# Mutating a nanobody against a HigA family antitoxin

The target is a bacterial addiction module antidote protein of the HigA family, the antitoxin half of a toxin-antitoxin pair.

Target sequence: MAKLLKNPHPGEILQEEFLEPLGLSQNALAQAIGVPANRINEIIRGRRGITADTDLRLARFFALSEGYWLRLQNVYDMMEARREVGKAIGKIKPFSASGSAADPPSAPAGRRLYA

Starting nanobody sequence: QVQLVESGGGLVQAGGSLRLSCAVSGRTVVLLAVGWFRQAPGKEREFVAGINFLEDTTYVADSAKGRFTISRDNAKNSVYLQMDSLKPEDTALYYCAAKDLLLDRDGYLDEDADYWGQGTQVTVSS

Co-folded model of the target and the binder:
Amino acid sequence: MAKLLKNPHPGEILQEEFLEPLGLSQNALAQAIGVPANRINEIIRGRRGITADTDLRLARFFALSEGYWLRLQNVYDMMEARREVGKAIGKIKPFSASGSAADPPSAPAGRRLYA
Amino acid sequence: QVQLVESGGGLVQAGGSLRLSCAVSGRTVVLLAVGWFRQAPGKEREFVAGINFLEDTTYVADSAKGRFTISRDNAKNSVYLQMDSLKPEDTALYYCAAKDLLLDRDGYLDEDADYWGQGTQVTVSS
């Protein structure tokens, strides 16, 4: 049985990599970005995910690219989901367009460009 | 502090195989885009293979397609480059490199990587 690697919730990153080094309290952050203090507390405790609304507020406040927190949330969610439903996903057969007619320009790579 | 330590290099005959390892400390590997570059004597450093912070997004340079496979082991916080059907042209110093998602990166690995290992030598004899 493989052990799961620690998959840090975005709230843990917010606390450890931003609030603690900057000496900024949860209440001060919540006030600065105009959200209820309980929202910040729940995010940091790992009970609430970061939504687009919260991402935009945090990104503005910390001078980060829009979507910074959503990308961290995506990593967390995907890793947790693979752990929970990975066996079921393996049973899903990928859709195959009838005939697999190769599009001429991408025949050898048919694969999507990775980001 | 994030560190990358390569291992697994060595001397191998053409047609042989080697597995390079990149052990990561100071950052969970799931928050990194990690990959391998190589530099042969007298040549510019070139991309070999990379794996994004999502496990199912890998890419391999054309010169290595079908022969090299990159993978990640989250439990060991490590990235591997499996090199099969080695050719003398693969002889080079191989570097592990990474971009850190926490530094507001888009996850594309390139020569502007945030962290670099010291390199491990791969020598393929004919």
């Amino acid at each position: 049985m493989a052990k799961l690697l620690k998959n840090p919730h975005p709230g843990e990153i917010l606390q450890e990599e931003f609030l603690e080094p900057l000496g900024l309290s949860q209440n001060a952050l919540a006030q600065a970005i105009g959200v209820p203090a309980n929202r910040i507390n729940e995010i940091i405790r790992g009970r609430r995910g970061i939504t687009a609304d919260t991402d935009l507020r945090l990104a503005r406040f910390f001078a980060l690219s829009e979507g910074y927190w959503l990308r961290l949330q995506n990593v967390y969610d995907m890793m947790e989901a693979r752990r929970e439903v990975g066996k079921a996903i393996g049973k899903i057969k990928p859709f195959s367009a009838s005939g697999s007619a190769a599009d001429p320009p991408s025949a050898p790579a048919g694969r999507r460009l990775y980001a | 502090q994030v560190q990358l330590v390569e291992s697994g290099g060595g001397l191998v005959q053409a047609g042989g195989s080697l597995r390079l390892s990149c052990a990561v400390s100071g950052r969970t590997v799931v928050l990194l885009a990690v990959g391998w570059f190589r530099q042969a004597p007298g040549k510019e450093r070139e991309f070999v293979a990379g794996i994004n912070f999502l496990e199912d997004t890998t890419y391999v340079a054309d010169s290595a397609k079908g022969r090299f496979t990159i993978s990640r082991d989250n439990a060991k916080n490590s990235v591997y480059l499996q090199m099969d059907s080695l050719k003398p042209e693969d002889t080079a110093l191989y570097y592990c490199a990474a971009k850190d998602l926490l530094l507001d990166r888009d996850g594309y690995l390139d020569e502007d990587a945030d962290y670099w290992g010291q390199g491990t030598q791969v020598t393929v004899s004919s």

The site combines a helical surface, including target Glu17, Tyr68, Arg71, Leu72 and Val75, with loops and the C-terminal tail. Residues are numbered sequentially along each chain, not by an antibody scheme. All structures and mutation effects here are computed, not measured. Each variant is built from, and compared with, the best design so far, called the parent sequence.

## p.Tyr59Arg

When p.Tyr59Arg is introduced into the parent sequence, predicted binding declines sharply. Binder Tyr59, in CDR2, rests against Tyr114 in the target's tail. Arginine yields no reliable pose, perhaps because a flexible, charged chain substitutes poorly for that ring. The mutation is dropped.

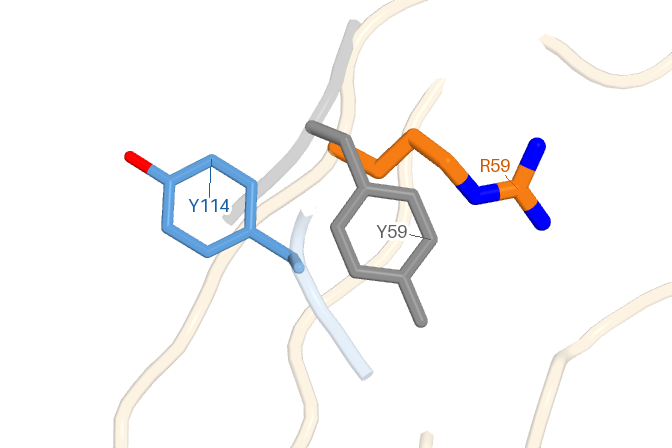
p.Tyr59Arg overlaid on the parent's pose near target Tyr114, with the old side chain gray, the new one orange and target residues blue. In every panel, a dashed line is a polar contact in that particular model; the text counts only contacts that most of the models share.

## p.Phe53Trp

The p.Phe53Trp variant's engagement with the target likely intensifies. Both rings at this CDR2 position touch target Val75, and binder Phe47 now reaches target Tyr114. The larger indole may cover the hydrophobic valine better. Trp53 is kept.

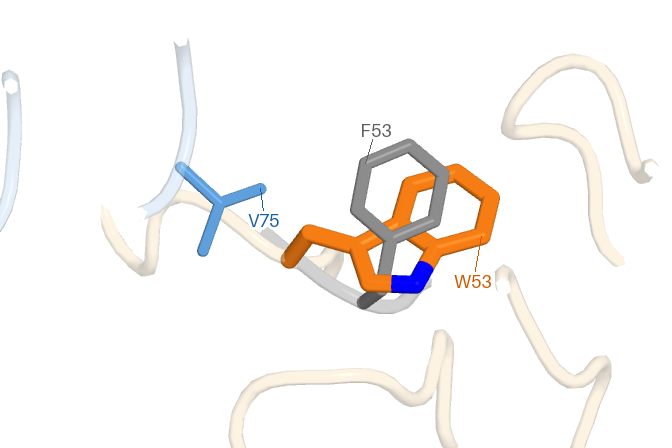
p.Phe53Trp beside target Val75.

## p.Asp104Arg

Bottom line on p.Asp104Arg: much poorer predicted binding. Binder Asp104, in CDR3, hydrogen-bonds to the backbone and side chain of target Ser65, touches Tyr68 and forms a salt bridge with Arg71. The variant has no credible placement, plausibly because it sets one positive charge against another. Aspartate stays.

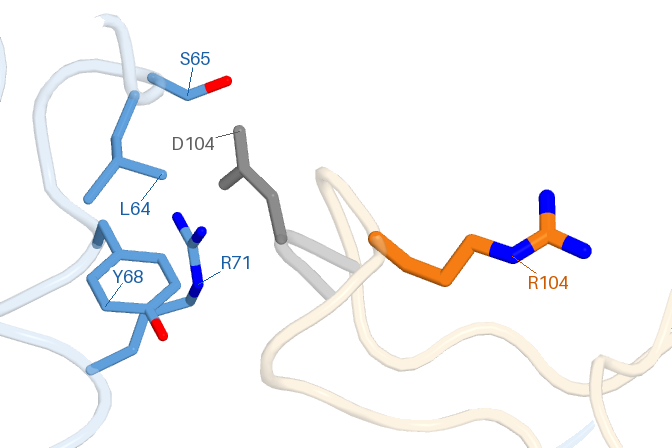
p.Asp104Arg overlaid on the parent's pose among target Leu64, Ser65, Tyr68 and Arg71.

## p.Leu102Gly

The binder bearing p.Leu102Gly is predicted to engage the target far less tightly than the parent does. In CDR3, Leu102 nestles against target Ile13, Glu17 and Leu72, while its backbone hydrogen-bonds to Tyr68. Glycine removes the side chain and probably loosens the loop, and no dependable complex emerges. Leucine stays.

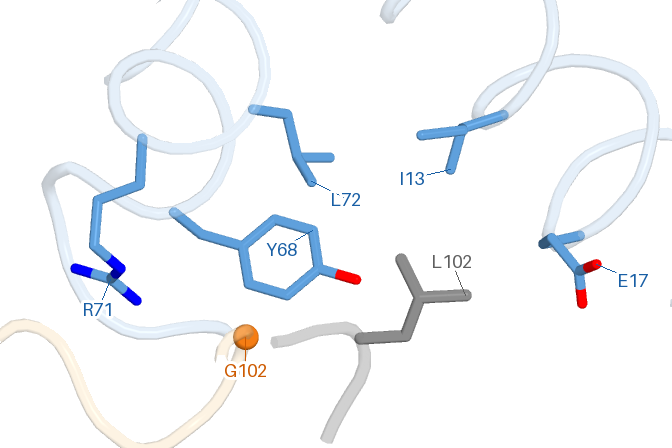
p.Leu102Gly overlaid on the parent's pose near target Ile13, Glu17, Tyr68 and Leu72.

## p.Thr28Trp

Placed in the parent sequence, p.Thr28Trp shifts modelled binding favorably. Thr28, in CDR1, touches only target Pro8, whereas tryptophan spans Lys6, Pro8 and Glu12 and hydrogen-bonds to Glu17. Its broad ring and polar NH seem suited to this mixed surface.

The pose also moves. Binder Arg27 gains a salt bridge to target Glu16, and binder Val30 meets target Pro8 and Met79. Binder Phe47 leaves target Tyr114, and binder Leu102 leaves target Ile13 and Leu72. Trp28 is carried forward.

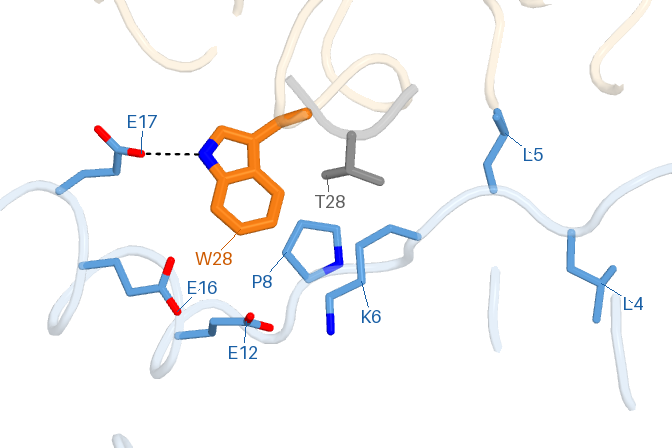
p.Thr28Trp with target Lys6, Pro8, Glu12, Glu16 and Glu17.

## p.Asn52Asp/p.Trp53Tyr/p.Leu102Val

Per the model, binding after p.Asn52Asp/p.Trp53Tyr/p.Leu102Val moves steeply downward. In the parent's CDR2, Asn52 touches target Leu113 and Tyr114 and hydrogen-bonds to the latter's backbone, while Trp53 now lies against target Leu5. Binder Leu102 holds target Glu17 and Tyr68. The variant gives no trustworthy pose, and this result alone cannot single out a cause. None of the mutations is kept.

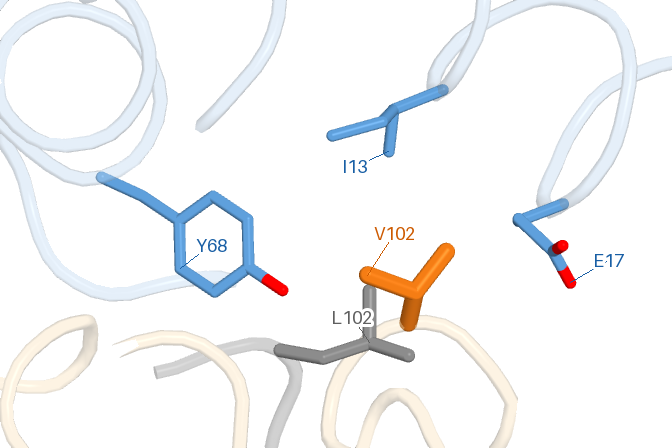
The p.Leu102Val mutation of this variant, with target Ile13, Glu17 and Tyr68.

## p.Leu102Val

When p.Leu102Val enters the parent alone, predicted binding again falls steeply, with no reliable pose. This mutation could therefore account for the preceding loss by itself. Valine is hydrophobic but shorter and branched nearer the backbone, so it may miss target Glu17 or disturb the bond to Tyr68. It is discarded.

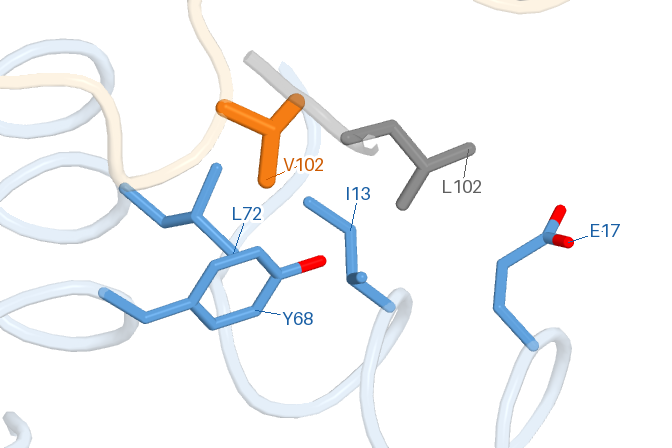
p.Leu102Val overlaid on the parent's pose near target Ile13, Glu17, Tyr68 and Leu72.

## p.Gly107Val

The p.Gly107Val variant's engagement likely remains steady. This CDR3 residue switches its backbone hydrogen bond from target Ala115 to Leu113. Binder Phe47, Tyr59 and Leu109 gain tail contacts, while binder Ala33 and Asn52 lose some. The tail appears to rearrange at little net cost, and the parent is unchanged.

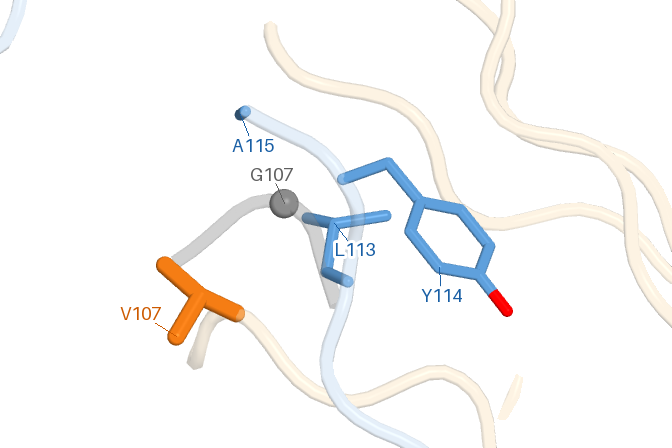
p.Gly107Val beside target Leu113, Tyr114 and Ala115.

## p.Asn52Ala

Bottom line on p.Asn52Ala: predicted binding essentially unaffected. Alanine gives up the hydrogen bond to target Tyr114 and the contact with Leu113, and only grazes Tyr114. Other tail contacts also vanish, but binder Phe47 and Tyr59 pick up target Arg111, which may compensate. Asn52 remains.

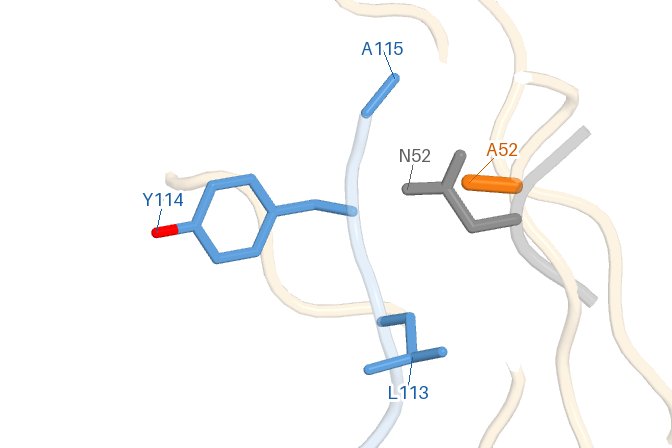
p.Asn52Ala beside target Leu113, Tyr114 and Ala115.

## p.Trp28Met/p.Leu31Ser/p.Asp104Pro

The binder bearing p.Trp28Met/p.Leu31Ser/p.Asp104Pro is expected to bind far less tightly than the parent. Methionine lacks the ring and NH of Trp28, serine replaces a CDR1 leucine lying against target Leu72 and Val75, and proline cannot pair with target Arg71. No convincing complex forms, and any of the three could be responsible. All are dropped.

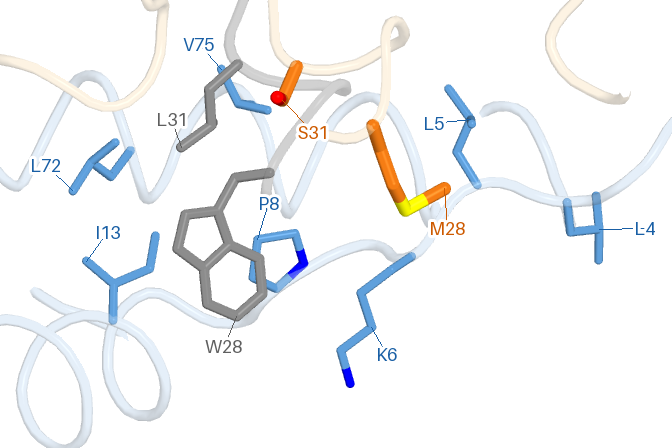
p.Trp28Met and p.Leu31Ser overlaid on the parent's pose near target Lys6, Pro8, Leu72 and Val75.

## p.Val30Ile/p.Val34Asn/p.Leu54Trp

Placed in the parent, p.Val30Ile/p.Val34Asn/p.Leu54Trp shifts computed binding favorably. In CDR1, Ile30 keeps target Met79 and trades Pro8 for Leu5 and Asn7. In CDR2, Trp54 keeps target Val75 and a backbone hydrogen bond to Arg82, trading Met79 for Ala115. Binder position 34 has no stable target contact before or after.

Larger hydrophobic side chains may fill the interface better, offsetting contacts lost by binder Ala33, Asn52 and Tyr59, but no single mutation can be credited. All three are kept.

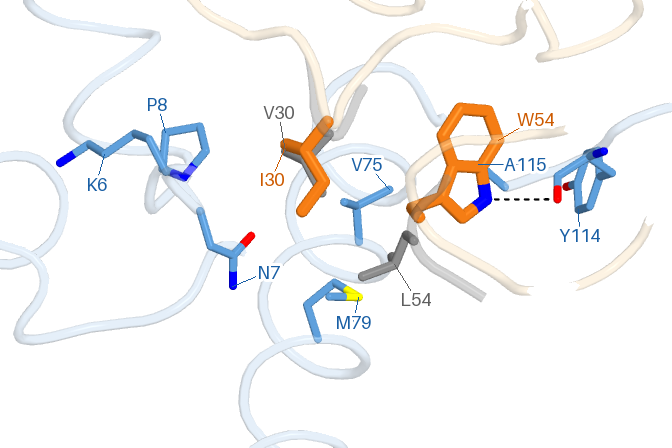
p.Val30Ile and p.Leu54Trp with target Asn7, Pro8, Val75, Met79 and Ala115.

## p.Ile30Thr/p.Trp54Met/p.Asp104Ser

Per the model, binding after p.Ile30Thr/p.Trp54Met/p.Asp104Ser moves downward. Thr30 retains target Leu5 and Met79 and hydrogen-bonds to the backbone of Lys6. Met54 touches only target Met78, and Ser104 keeps none of the aspartate's contacts. New contacts from binder Leu31 and Leu101 apparently do not make up the difference. The lost salt bridge is a plausible cause, though it is not isolated here. The parent stands.

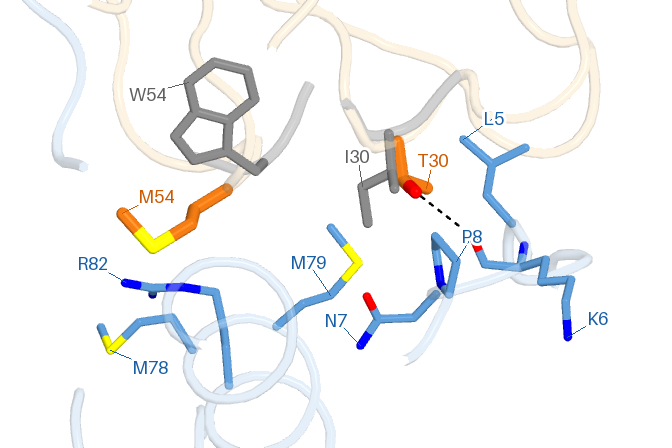
p.Ile30Thr and p.Trp54Met with target Leu5, Lys6, Met78, Met79 and Arg82.

## p.Thr57Asn

When p.Thr57Asn is introduced, predicted binding improves. Neither residue at this CDR2 position contacts the target consistently, so direct contacts do not explain the gain. Neighboring Asp56 forms a salt bridge with target Arg82, and binder Ile30 reaches target Val75, suggesting an indirect effect on loop shape. Asn57 joins the parent.

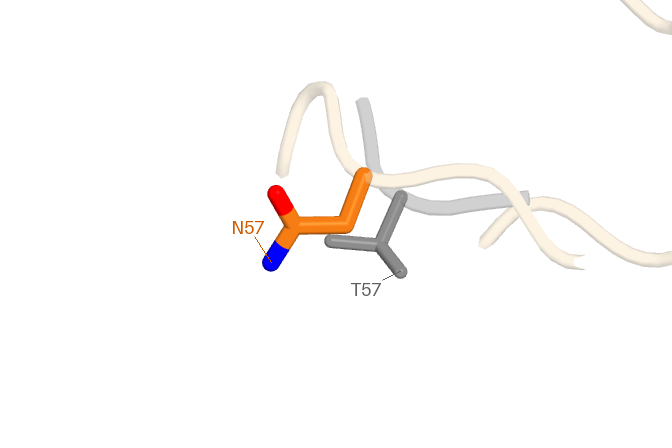
p.Thr57Asn, with no target residue close enough to be drawn.

## p.Trp28Thr

The p.Trp28Thr variant's engagement likely fades markedly. The restored threonine only brushes target Leu5 and Pro8, giving up the tryptophan's broad contact and its hydrogen bond to Glu17. Binder Arg27 loses its salt bridge to target Glu16, and binder Val29 and Leu31 also lose contacts, despite gains at Trp54 and Leu102. The indole seems to anchor much of CDR1, and it stays.

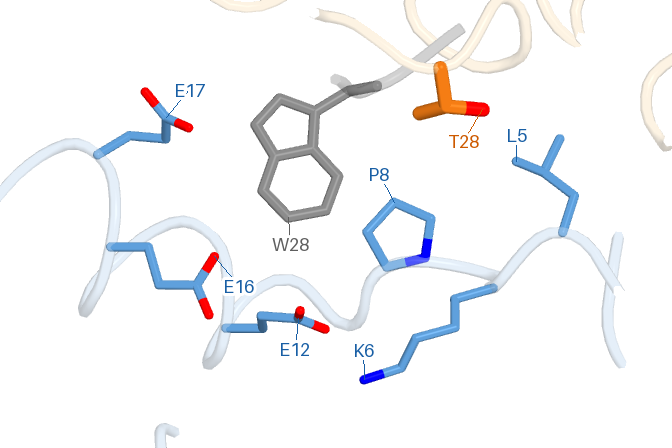
p.Trp28Thr with target Leu5, Lys6, Pro8, Glu12, Glu16 and Glu17.

## p.Asp104Glu/p.Gly107Asn/p.Leu109Gly

Bottom line on p.Asp104Glu/p.Gly107Asn/p.Leu109Gly: poorer predicted binding. Glu104 keeps the charge but only skims target Ser65, Tyr68 and Arg71, losing the hydrogen bonds and salt bridge. Binder positions 107 and 109, also in CDR3, make at most faint contacts before and after. The pose shifts, exchanging tail contacts and separating binder Asp56 from target Arg82. Glutamate may be too long here, although the other mutations could contribute. None is kept.

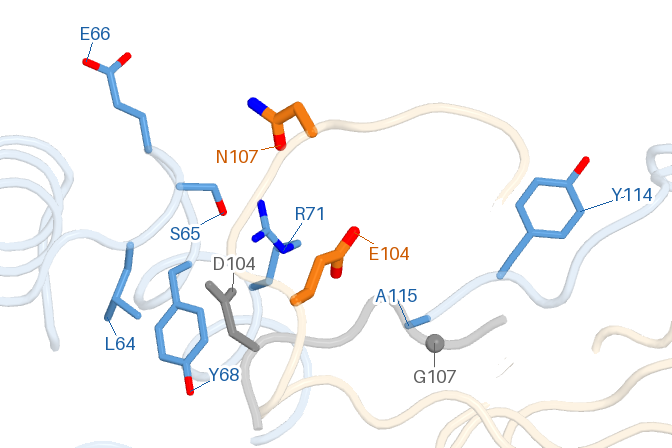
p.Asp104Glu and p.Gly107Asn with target Ser65, Glu66, Tyr68, Arg71 and Tyr114.

## p.Leu102Glu

The binder bearing p.Leu102Glu is predicted to engage the target far less tightly than the parent. Glutamate keeps the backbone bond to target Tyr68 and touches Tyr68 and Leu72, but leaves Glu17, and binder Ile30 loses target Val75. A carboxylate is probably unwelcome beside an acidic residue and a hydrophobic patch. Together with glycine and valine, this suggests a need for both leucine's shape and its nonpolar character. Leucine stays.

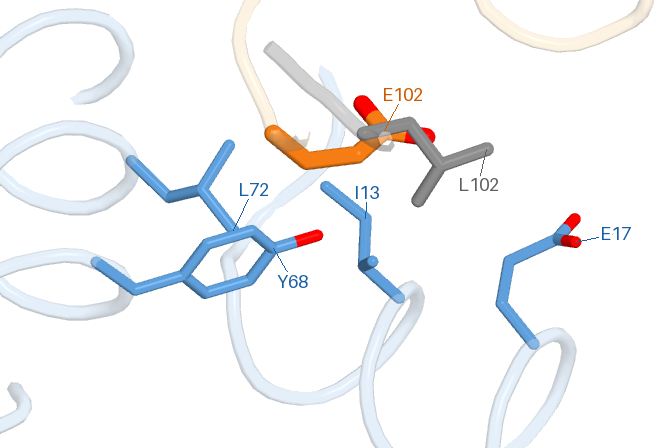
p.Leu102Glu among target Ile13, Glu17, Tyr68 and Leu72.

## The resulting design and the target's preferences

The best design carries p.Thr28Trp/p.Val30Ile/p.Val34Asn/p.Phe53Trp/p.Leu54Trp/p.Thr57Asn. Its interface is confidently modelled, and its predicted binding far exceeds that of the starting nanobody.

Final sequence: QVQLVESGGGLVQAGGSLRLSCAVSGRWVILLANGWFRQAPGKEREFVAGINWWEDNTYVADSAKGRFTISRDNAKNSVYLQMDSLKPEDTALYYCAAKDLLLDRDGYLDEDADYWGQGTQVTVSS

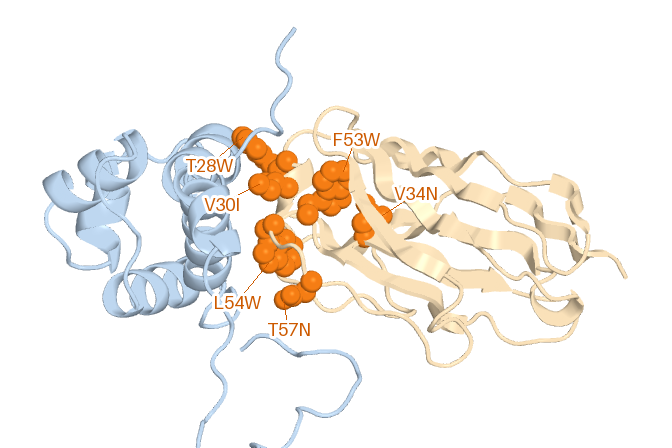
The final complex, with the target pale blue, the binder pale orange and side chains that differ from the start as orange spheres.

The predictions favor tryptophan at binder position 28, spanning target Lys6 to Glu17, leucine at 102 beside target Glu17 and Tyr68, and a short acidic aspartate at 104 for target Ser65 and Arg71. They also favor Trp53 against target Leu5 and, as a group, hydrophobic Ile30, Leu31 and Trp54 around target Val75. Binder Arg27 pairs with target Glu16 and Glu17, and binder Asp56 with target Arg82, apparently helped by Asn57.

Contacts with the target's tail look more negotiable, since alanine at binder position 52 and valine at 107 are each tolerated. The predictions argue against arginine at 59 or 104, a return to threonine at 28, and any smaller or acidic replacement tried for Leu102.